# Sequence changes in a minibinder against Cdc14

The target is cell division control protein 14 (Cdc14) from *Schizosaccharomyces pombe*.

Target sequence: MEDLLNNAKQHLCMRNPKLIRIGLRQVESIVYHVAKPSHDDKIPREIFLKLQDSPLYNSTTPCIYALDSLLEYQQNEEAYEKNFQFIQKLIDDLLHVIEGLVLIHPKSQTLFEDKATLRLFIHLLQPSQPSMLQVAAMKTLVCIMADRPLAIRLFEQINGLQQICVVFKHKQTSQDTRFQILEFFYFYLSPEPYSIDVIAYRKTRTEKQAYLSKYLSNVQGLRDDLDKFQPFGKLDETFD

Starting binder: MVEHSVRENIVILRAAYDINKPEVYEIYEIDLKEEFEKADPNLSDDDKIYAAMRKLFQVVFKVFEEVKEEIKKQLS

In silico complex, binder last:
């Protein structure tokens, strides 16, 4: 396992999209193998998760580095223009692997509690980005922020919510992207956890509603929908 | 259990109600243009789009709850 993860990391850390793809396919294969409901595979999952606790073998860190590399490549007009479909697909695949890594190993969410890392998602949300990448970015943001108020607070501080609202209102934004953004707003307005490790960063639903209302009309309507339908389970924060 | 796809102004929800037959699903279609035209005519176009998307999510949440209740019956 260690050698396979190290080989994948070496490829992901190369600043070459074709080599990044090799490393990405290696990690993707491991995640799919480990995530399957298994009759006999629990031992490989336990080994993989233990290795993900180590900075030496964690796969999420090199995936973040690869994401930064691909976004830098995307800004290089000469190289990007020739390979744009390949780069867009590769970024999309990388975001899906990050989602899988965070889902199977929630401790890796803490790797996104960093402003520079969260700014990568702001780049993916620019109106010039293809709808496919905007959608993937919104889904990934929910995955990394779930139960992690610090990531949400840092994203607020880098004007991430303002950027999401700009994209939501932009005339050329696809309905697929608008759907994902509205799902993110419902997530954002949901109660945050009280656990000891995150309570210091917690905001109430009322505080978040007041903040989001700076950029979006009728936030009360979204909150009313959550209260009525409770799509994420019971709302224990009735006085929020 | 509940999946969606968005193409232009039509959203398709696929809801699988039978735990033993996940390939069998009900289809719900929501026309966002129709919902846009139903919105308060005094709203800006951006706010009409927002109102239409909010209406869509009310349907999504209702269907999701119905699927959850049906799956619970099958597991009891």
């Amino acid at each position: 396992m260690e050698d396979l993860l190290n080989n994948a990391k070496q490829h992901l850390c190369m600043r070459n999209p074709k080599l990044i793809r090799i490393g990405l396919r290696q990690v993707e294969s491991i995640v799919y193998h480990v995530a399957k409901p298994s009759h006999d595979d629990k031992i490989p999952r336990e080994i993989f998760l233990k290795l993900q606790d180590s900075p030496l073998y964690n796969s999420t860190t090199p995936c973040i580095y690869a994401l930064d590399s691909l976004l830098e490549y995307q800004q290089n007009e000469e190289a990007y223009e020739k390979n744009f479909q390949f780069i867009q697909k590769l970024i999309d695949d990388l975001l899906h692997v990050i989602e899988g890594l965070v889902l199977i190993h929630p401790k890796s969410q803490t790797l996104f509690e960093d402003k520079a890392t969260l700014r990568l998602f702001i780049h993916l949300l620019q109106p010039s980005q293809p709808s496919m990448l905007q959608v993937a970015a919104m889904k990934t943001l929910v995955c990394i922020m779930a139960d992690r108020p610090l990531a949400i607070r840092l994203f607020e501080q880098i004007n991430g919510l303002q950027q999401i609202c700009v994209v939501f209102k932009h005339k050329q934004t696809s309905q697929d992207t608008r759907f994902q953004i509205l799902e993110f707003f419902y997530f954002y307005l949901s109660p945050e956890p009280y656990s000891i490790d995150v309570i210091a960063y917690r905001k109430t639903r009322t505080e978040k509603q007041a903040y989001l209302s700076k950029y979006l009309s009728n936030v009360q309507g979204l909150r009313d929908d959550l209260d009525k339908f409770q799509p994420f389970g019971k709302l224990d924060e009735t006085f929020d | 259990m509940v999946e969606h796809s968005v193409r232009e102004n039509i959203v398709i929800l696929r809801a699988a109600y039978d735990i033993n037959k996940p390939e069998v699903y009900e289809i719900y279609e929501i026309d966002l243009k129709e919902e846009f035209e139903k919105a308060d005519p005094n709203l800006s176009d951006d706010d009409k789009i927002y109102a239409a998307m909010r209406k869509l999510f009310q349907v999504v949440f209702k269907v999701f709850e119905e699927v959850k209740e049906e799956i619970k019956k099958q597991l009891s």

Every structure and every effect on binding described here is computed, not measured.

## Glu8 to Gly, Ile49 to Met, Val60 to Leu and Glu65 to Gln

Together, these changes are predicted to boost binding greatly, and the mutant becomes the working design. On the binder's second helix, Met49 keeps isoleucine's contact with target Arg178 and also reaches Gln175. Leu60 rests against target Phe179, which valine only grazed. Gln65 meets target Phe229 and hydrogen-bonds to its backbone, where glutamate had no steady partner. Loop position 8 stays marginal. Better reach along the helix may explain the gain, but no single change can be credited.

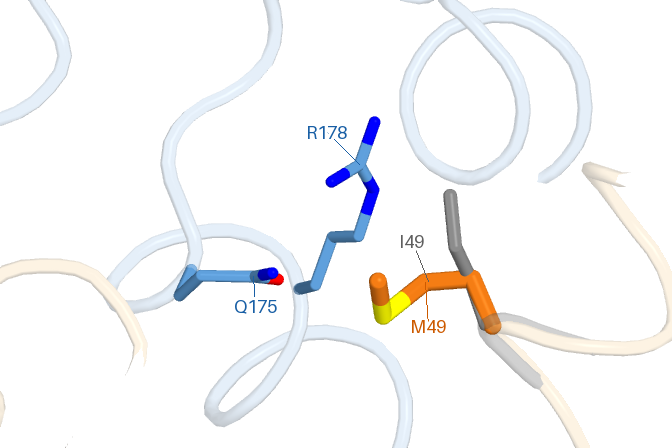
Ile49 to Met, with the old side chain in gray, the new one in orange, and target Gln175 and Arg178 in blue. Throughout, dashed lines are the polar contacts of just the one model drawn; the discussion ignores those that don't recur across predictions.

## Phe57 to Val

Predicted affinity is far lower with Phe57 to Val. From the second helix, the phenylalanine ring lies against target Phe179, Leu182, Glu183 and Tyr186. Valine loses Glu183 and probably fills this largely hydrophobic site poorly. Binder Val6 and Asn9 also lose their hold around target Gln175.

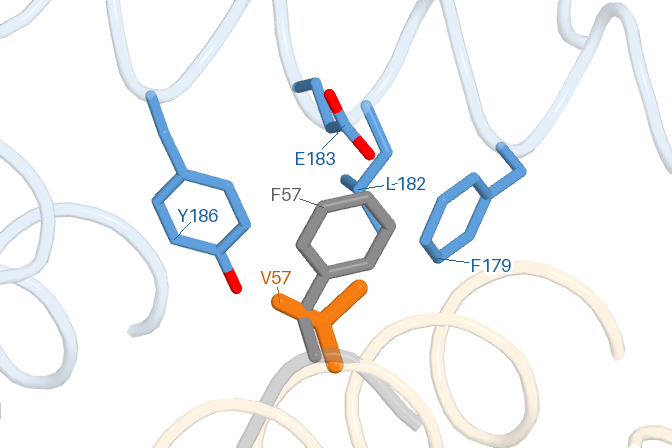
Phe57 to Val beside target Phe179, Leu182, Glu183 and Tyr186.

## Phe57 to Lys

Phe57 to Lys is predicted to destabilize the complex severely. Lysine reaches the same hydrophobic residues and forms a salt bridge with target Glu183, but binder Val6 and Asn9 again lose contacts. A charge pair on a thin, flexible chain seems a poor substitute for a broad ring.

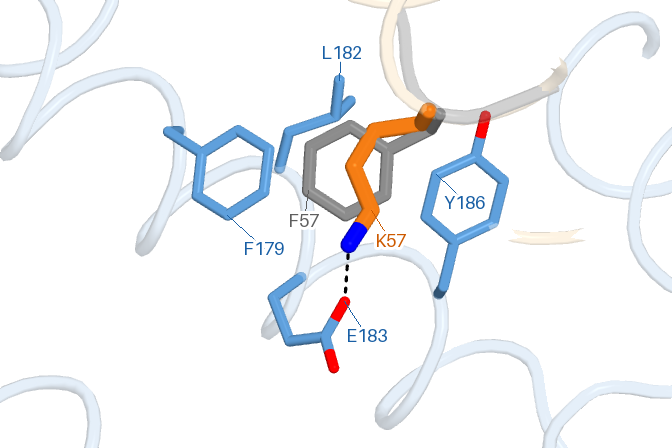
Phe57 to Lys among target Phe179, Leu182, Glu183 and Tyr186.

## Leu56 to Ala and Lys62 to Glu

This pair of second-helix changes leaves predicted affinity about the same and is not kept. Ala56 still touches target Phe179, while Glu62 sits more firmly against target Phe229 than lysine did. Binder Val6 and Val11 gain contact with Phe179 as binder Leu60 loses it, so gains and losses may cancel.

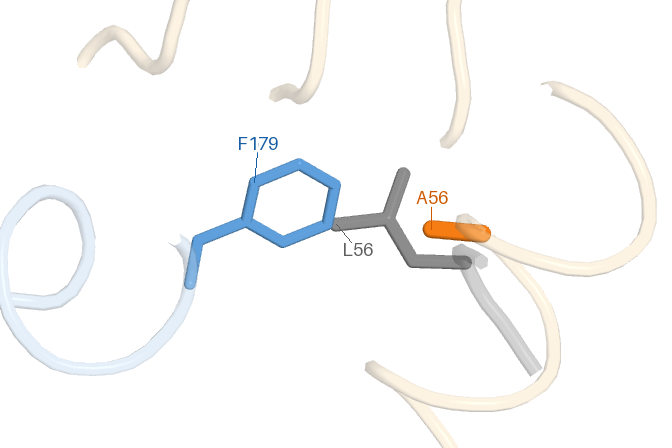
Leu56 to Ala next to target Phe179.

## Met53 to Leu and Phe64 to Glu

The mutant with these second-helix changes slightly outperforms the working design in silico, and both carry forward. Leu53 keeps methionine's contact with target Arg178 and trades Phe179 for Phe168, another ring suited to a hydrophobic partner. Position 64 only brushes target Pro231 either way. That makes leucine the likelier contributor, though it is not tested alone.

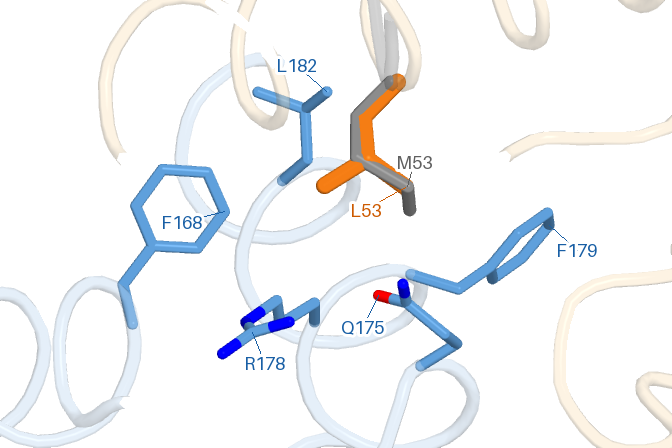
Met53 to Leu with target Phe168, Gln175, Arg178, Phe179 and Leu182.

## His4 to Arg, Ile27 to Lys, Asn42 to Asp and Tyr50 to Leu

This combination is predicted to diminish binding. Tyr50, on the second helix, lies among hydrophobic target residues and hydrogen-bonds to the backbone of target Ser217 and Asn218. Leucine retains target Phe168, Leu182 and Leu216, but loses Leu222 and those bonds. On the first strand, Arg4 adds a salt bridge to target Asp176, while binder positions 27 and 42 stay off the interface. Losing tyrosine's reach and hydroxyl is a plausible cause, though the other changes may share it.

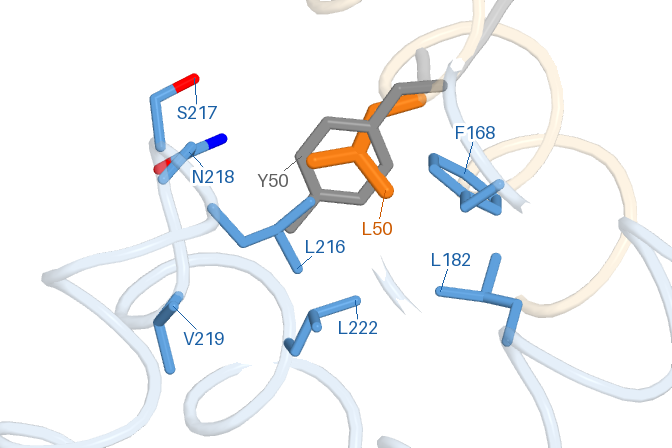
Tyr50 to Leu with target Phe168, Leu182, Leu222 and the loop from Leu216 through Val219.

## His4 to Tyr

His4 to Tyr underperforms by a wide margin in silico. Like histidine, tyrosine leans on target Phe179, and it adds a hydrogen bond to Gln180. However, binder Val6 and Asn9 both lose target Gln175. The larger ring may shift the first strand and its neighboring loop, costing more than the new bond provides.

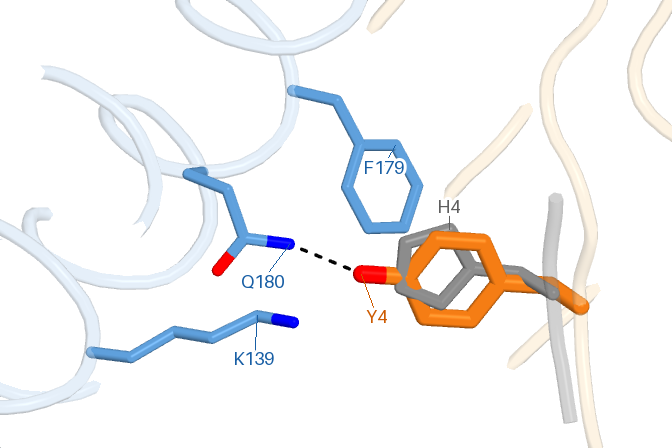
His4 to Tyr near target Lys139, Phe179 and Gln180.

## His4 to Asp, Val6 to Lys, Val11 to Phe and Phe57 to Tyr

With these changes, predicted affinity is much lower. Asp4 nearly loses target Phe179, while Phe11 on the second strand gains it. Lys6 forms a salt bridge with target Asp176 but gives up Gln175. Tyr57 keeps the ring's contacts and adds hydrogen bonds to target Glu183 and the Phe179 backbone, yet binder Asn9 and Gln65 lose their own. The new polar contacts may come at the expense of overall fit, but the cause cannot be isolated.

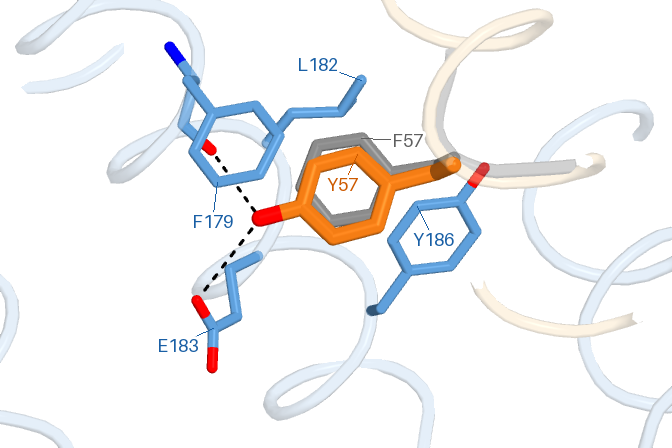
Phe57 to Tyr beside target Phe179, Leu182, Glu183 and Tyr186.

## Leu56 to Ala

On its own, Leu56 to Ala is predicted to stabilize the complex slightly, and it joins the working design. Alanine hardly reaches target Phe179, but binder Val6, Val11 and Leu53 now close around that ring. Trimming one side chain apparently lets its neighbors settle in. The earlier neutral mutant also carried Lys62 to Glu and had a different background, either of which could explain the difference.

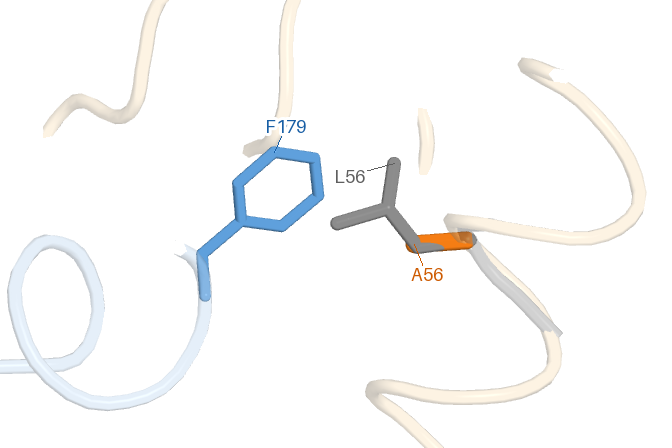
Leu56 to Ala and target Phe179.

## Asp46 to Tyr and Gln58 to Tyr

Predicted binding is essentially unchanged by these second-helix tyrosines, so neither is kept. Tyr46 lies against target Phe168 and Lys169, where aspartate made little contact. Tyr58 retains target Phe229 but swaps glutamine's hydrogen bond to Asp225 for one to Lys228. Binder Asn9 and Met49 lose target Gln175, which may offset the added surface.

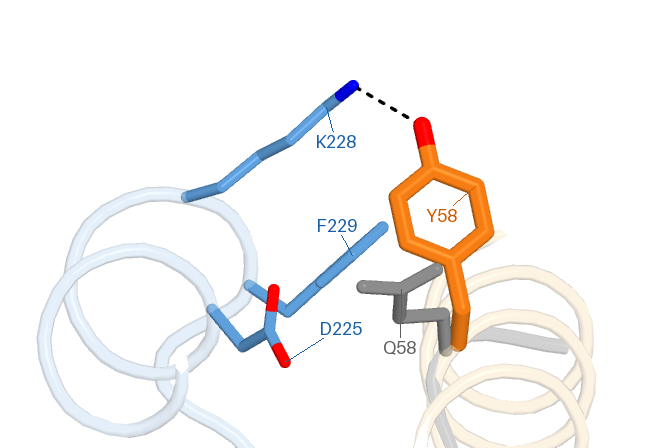
Gln58 to Tyr with target Asp225, Lys228 and Phe229.

## His4 to Phe and Gln58 to Ala

This double mutant underperforms in silico. Phe4 keeps target Phe179 and extends to Glu183. Ala58 still meets target Phe229, but its methyl group cannot replace glutamine's hydrogen bond to Asp225. That loss, a larger ring at binder position 4, or both could be responsible.

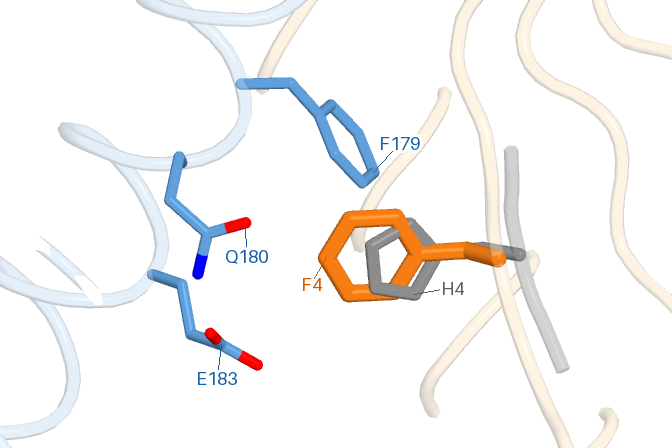
His4 to Phe near target Phe179, Gln180 and Glu183.

## Asn9 to Ser, Met49 to Gln, Leu53 to Met and Phe61 to Asp

These changes are predicted to diminish binding sharply. Phe61, on the second helix, nestles against target Tyr186, Phe229 and Pro231. Aspartate all but abandons them and puts a charge beside a largely nonpolar patch, probably a major cost. Ser9 loses the loop's hydrogen bond to target Gln175, although Gln49 makes one. Met53 gives up target Phe168 and Phe179 for Gln175, which may add to the penalty.

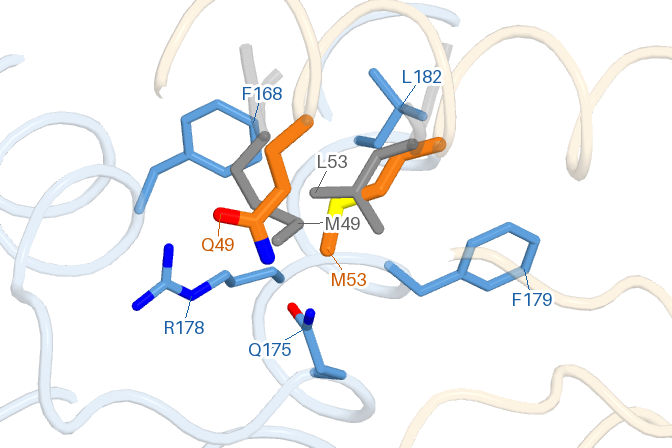
Leu53 to Met and Met49 to Gln with target Phe168, Gln175, Arg178, Phe179 and Leu182.

## Val11 to Ile and Tyr25 to Phe

Predicted affinity holds about level with this pair, and the working design stays as it is. Ile11 touches target Phe179 just as valine does, and binder loop position 25 has no steady target contact either way. The changes are conservative, and the contacts lost elsewhere seem to cost little.

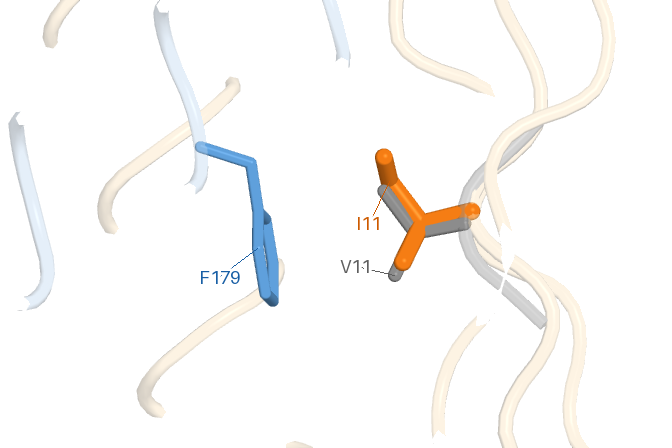
Val11 to Ile next to target Phe179.

## Gln58 to Lys, Leu60 to Val, Phe61 to Met and Gln74 to Glu

This set of second-helix changes is predicted to destabilize the complex. Met61 keeps target Phe229 and Pro231 but loses Tyr186, suggesting that a flexible chain covers the patch less well than a ring. Lys58 replaces the hydrogen bond to target Asp225 with a salt bridge, Val60 touches target Phe179, and binder position 74 remains out of contact. Their separate effects are unresolved.

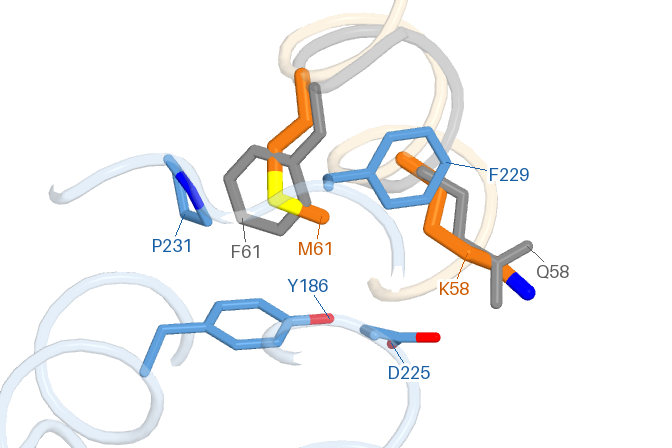
Phe61 to Met and Gln58 to Lys with target Tyr186, Asp225, Phe229 and Pro231.

## His4 to Tyr, Val6 to Met, Met49 to Tyr and Phe57 to Lys

Predicted affinity is lower for this mutant. Tyr4 adds hydrogen bonds to target Asp176 and Gln180, Tyr49 adds one to target Gln175, and Met6 keeps valine's partners. Lys57 pairs with target Glu183, but the ring is gone and binder Asn9 again loses its hydrogen bond. The drop is milder than for Tyr4 or Lys57 alone in earlier backgrounds, which the contacts do not clearly explain.

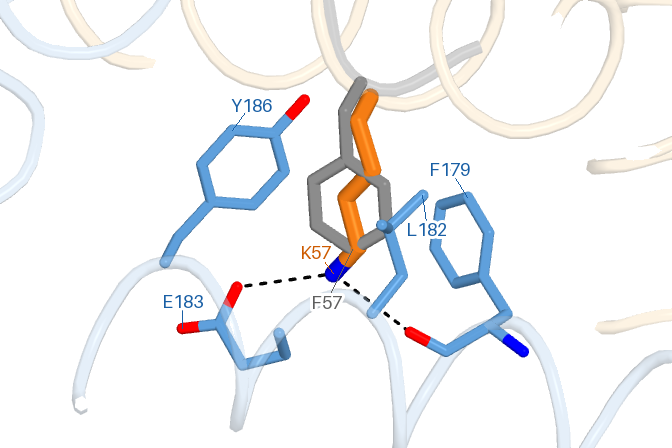
Phe57 to Lys against target Phe179, Leu182, Glu183 and Tyr186.

## Val6 to Ile, Gln58 to Lys, Lys62 to Glu and Glu64 to Ala

In silico, this combination underperforms the working design. Ile6 and Glu62 keep their predecessors' partners, and Ala64 loses only a glancing contact with target Pro231. Lys58 stays beside target Asp225 and Phe229, but here forms neither a hydrogen bond nor a salt bridge. The missing polar link is a possible cause.

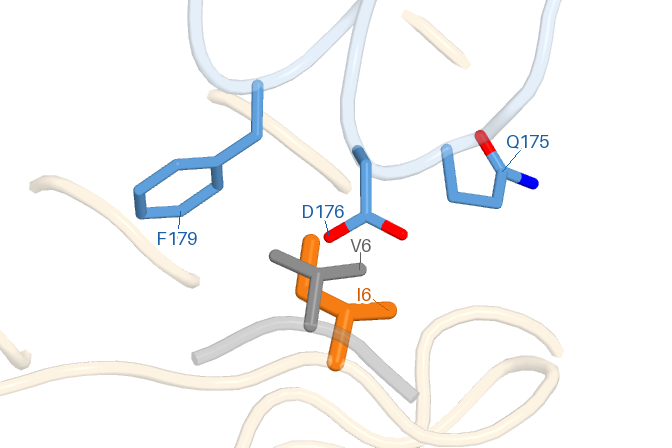
Val6 to Ile with target Gln175, Asp176 and Phe179.

## The final design

The best design comes from the mutant with Leu56 to Ala alone. It also inherits Glu8 to Gly, Ile49 to Met, Met53 to Leu, Val60 to Leu, Phe64 to Glu and Glu65 to Gln. Its modelled interface is confident, and its predicted affinity is far higher than the starting binder's.

Final sequence: MVEHSVRGNIVILRAAYDINKPEVYEIYEIDLKEEFEKADPNLSDDDKMYAALRKAFQVLFKVEQEVKEEIKKQLS

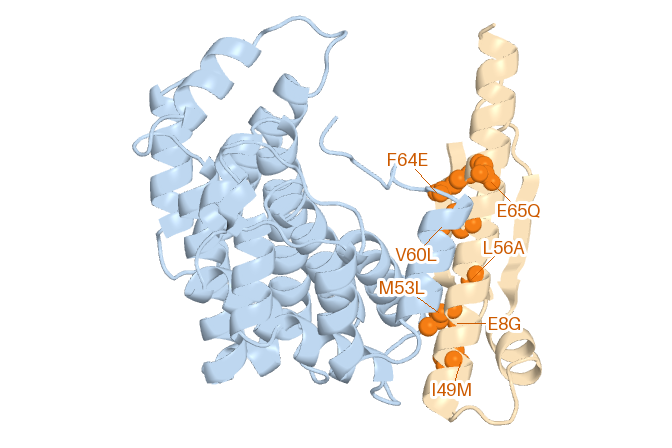
The final complex, with the target in pale blue, the binder in pale orange and side chains that differ from the start as orange spheres.

## What this target wants from a binder

The predictions favor a row of aromatic side chains on the binder's second helix. The clearest case is Phe57, against target Phe179, Leu182, Glu183 and Tyr186. Combined mutants also support Tyr50, which bonds to the target backbone at Ser217 and Asn218, and Phe61, which covers target Tyr186, Phe229 and Pro231. Binder Arg54, never varied, and Gln58 supply polar partners for target Asp225.

Around target Phe179, the predictions favor modest side chains that fit together: histidine at binder position 4, small aliphatics at 6 and 11, leucine at 53 and alanine at 56. Nearby, binder Asn9 hydrogen-bonds to target Gln175, a link that many weaker-ranked mutants lose, though so does a neutral one.

They argue against tyrosine at binder position 4 and against removing the rings at 50, 57 or 61. An added salt bridge or hydrogen bond does not rescue predicted binding in any mutant that gives up one of those rings.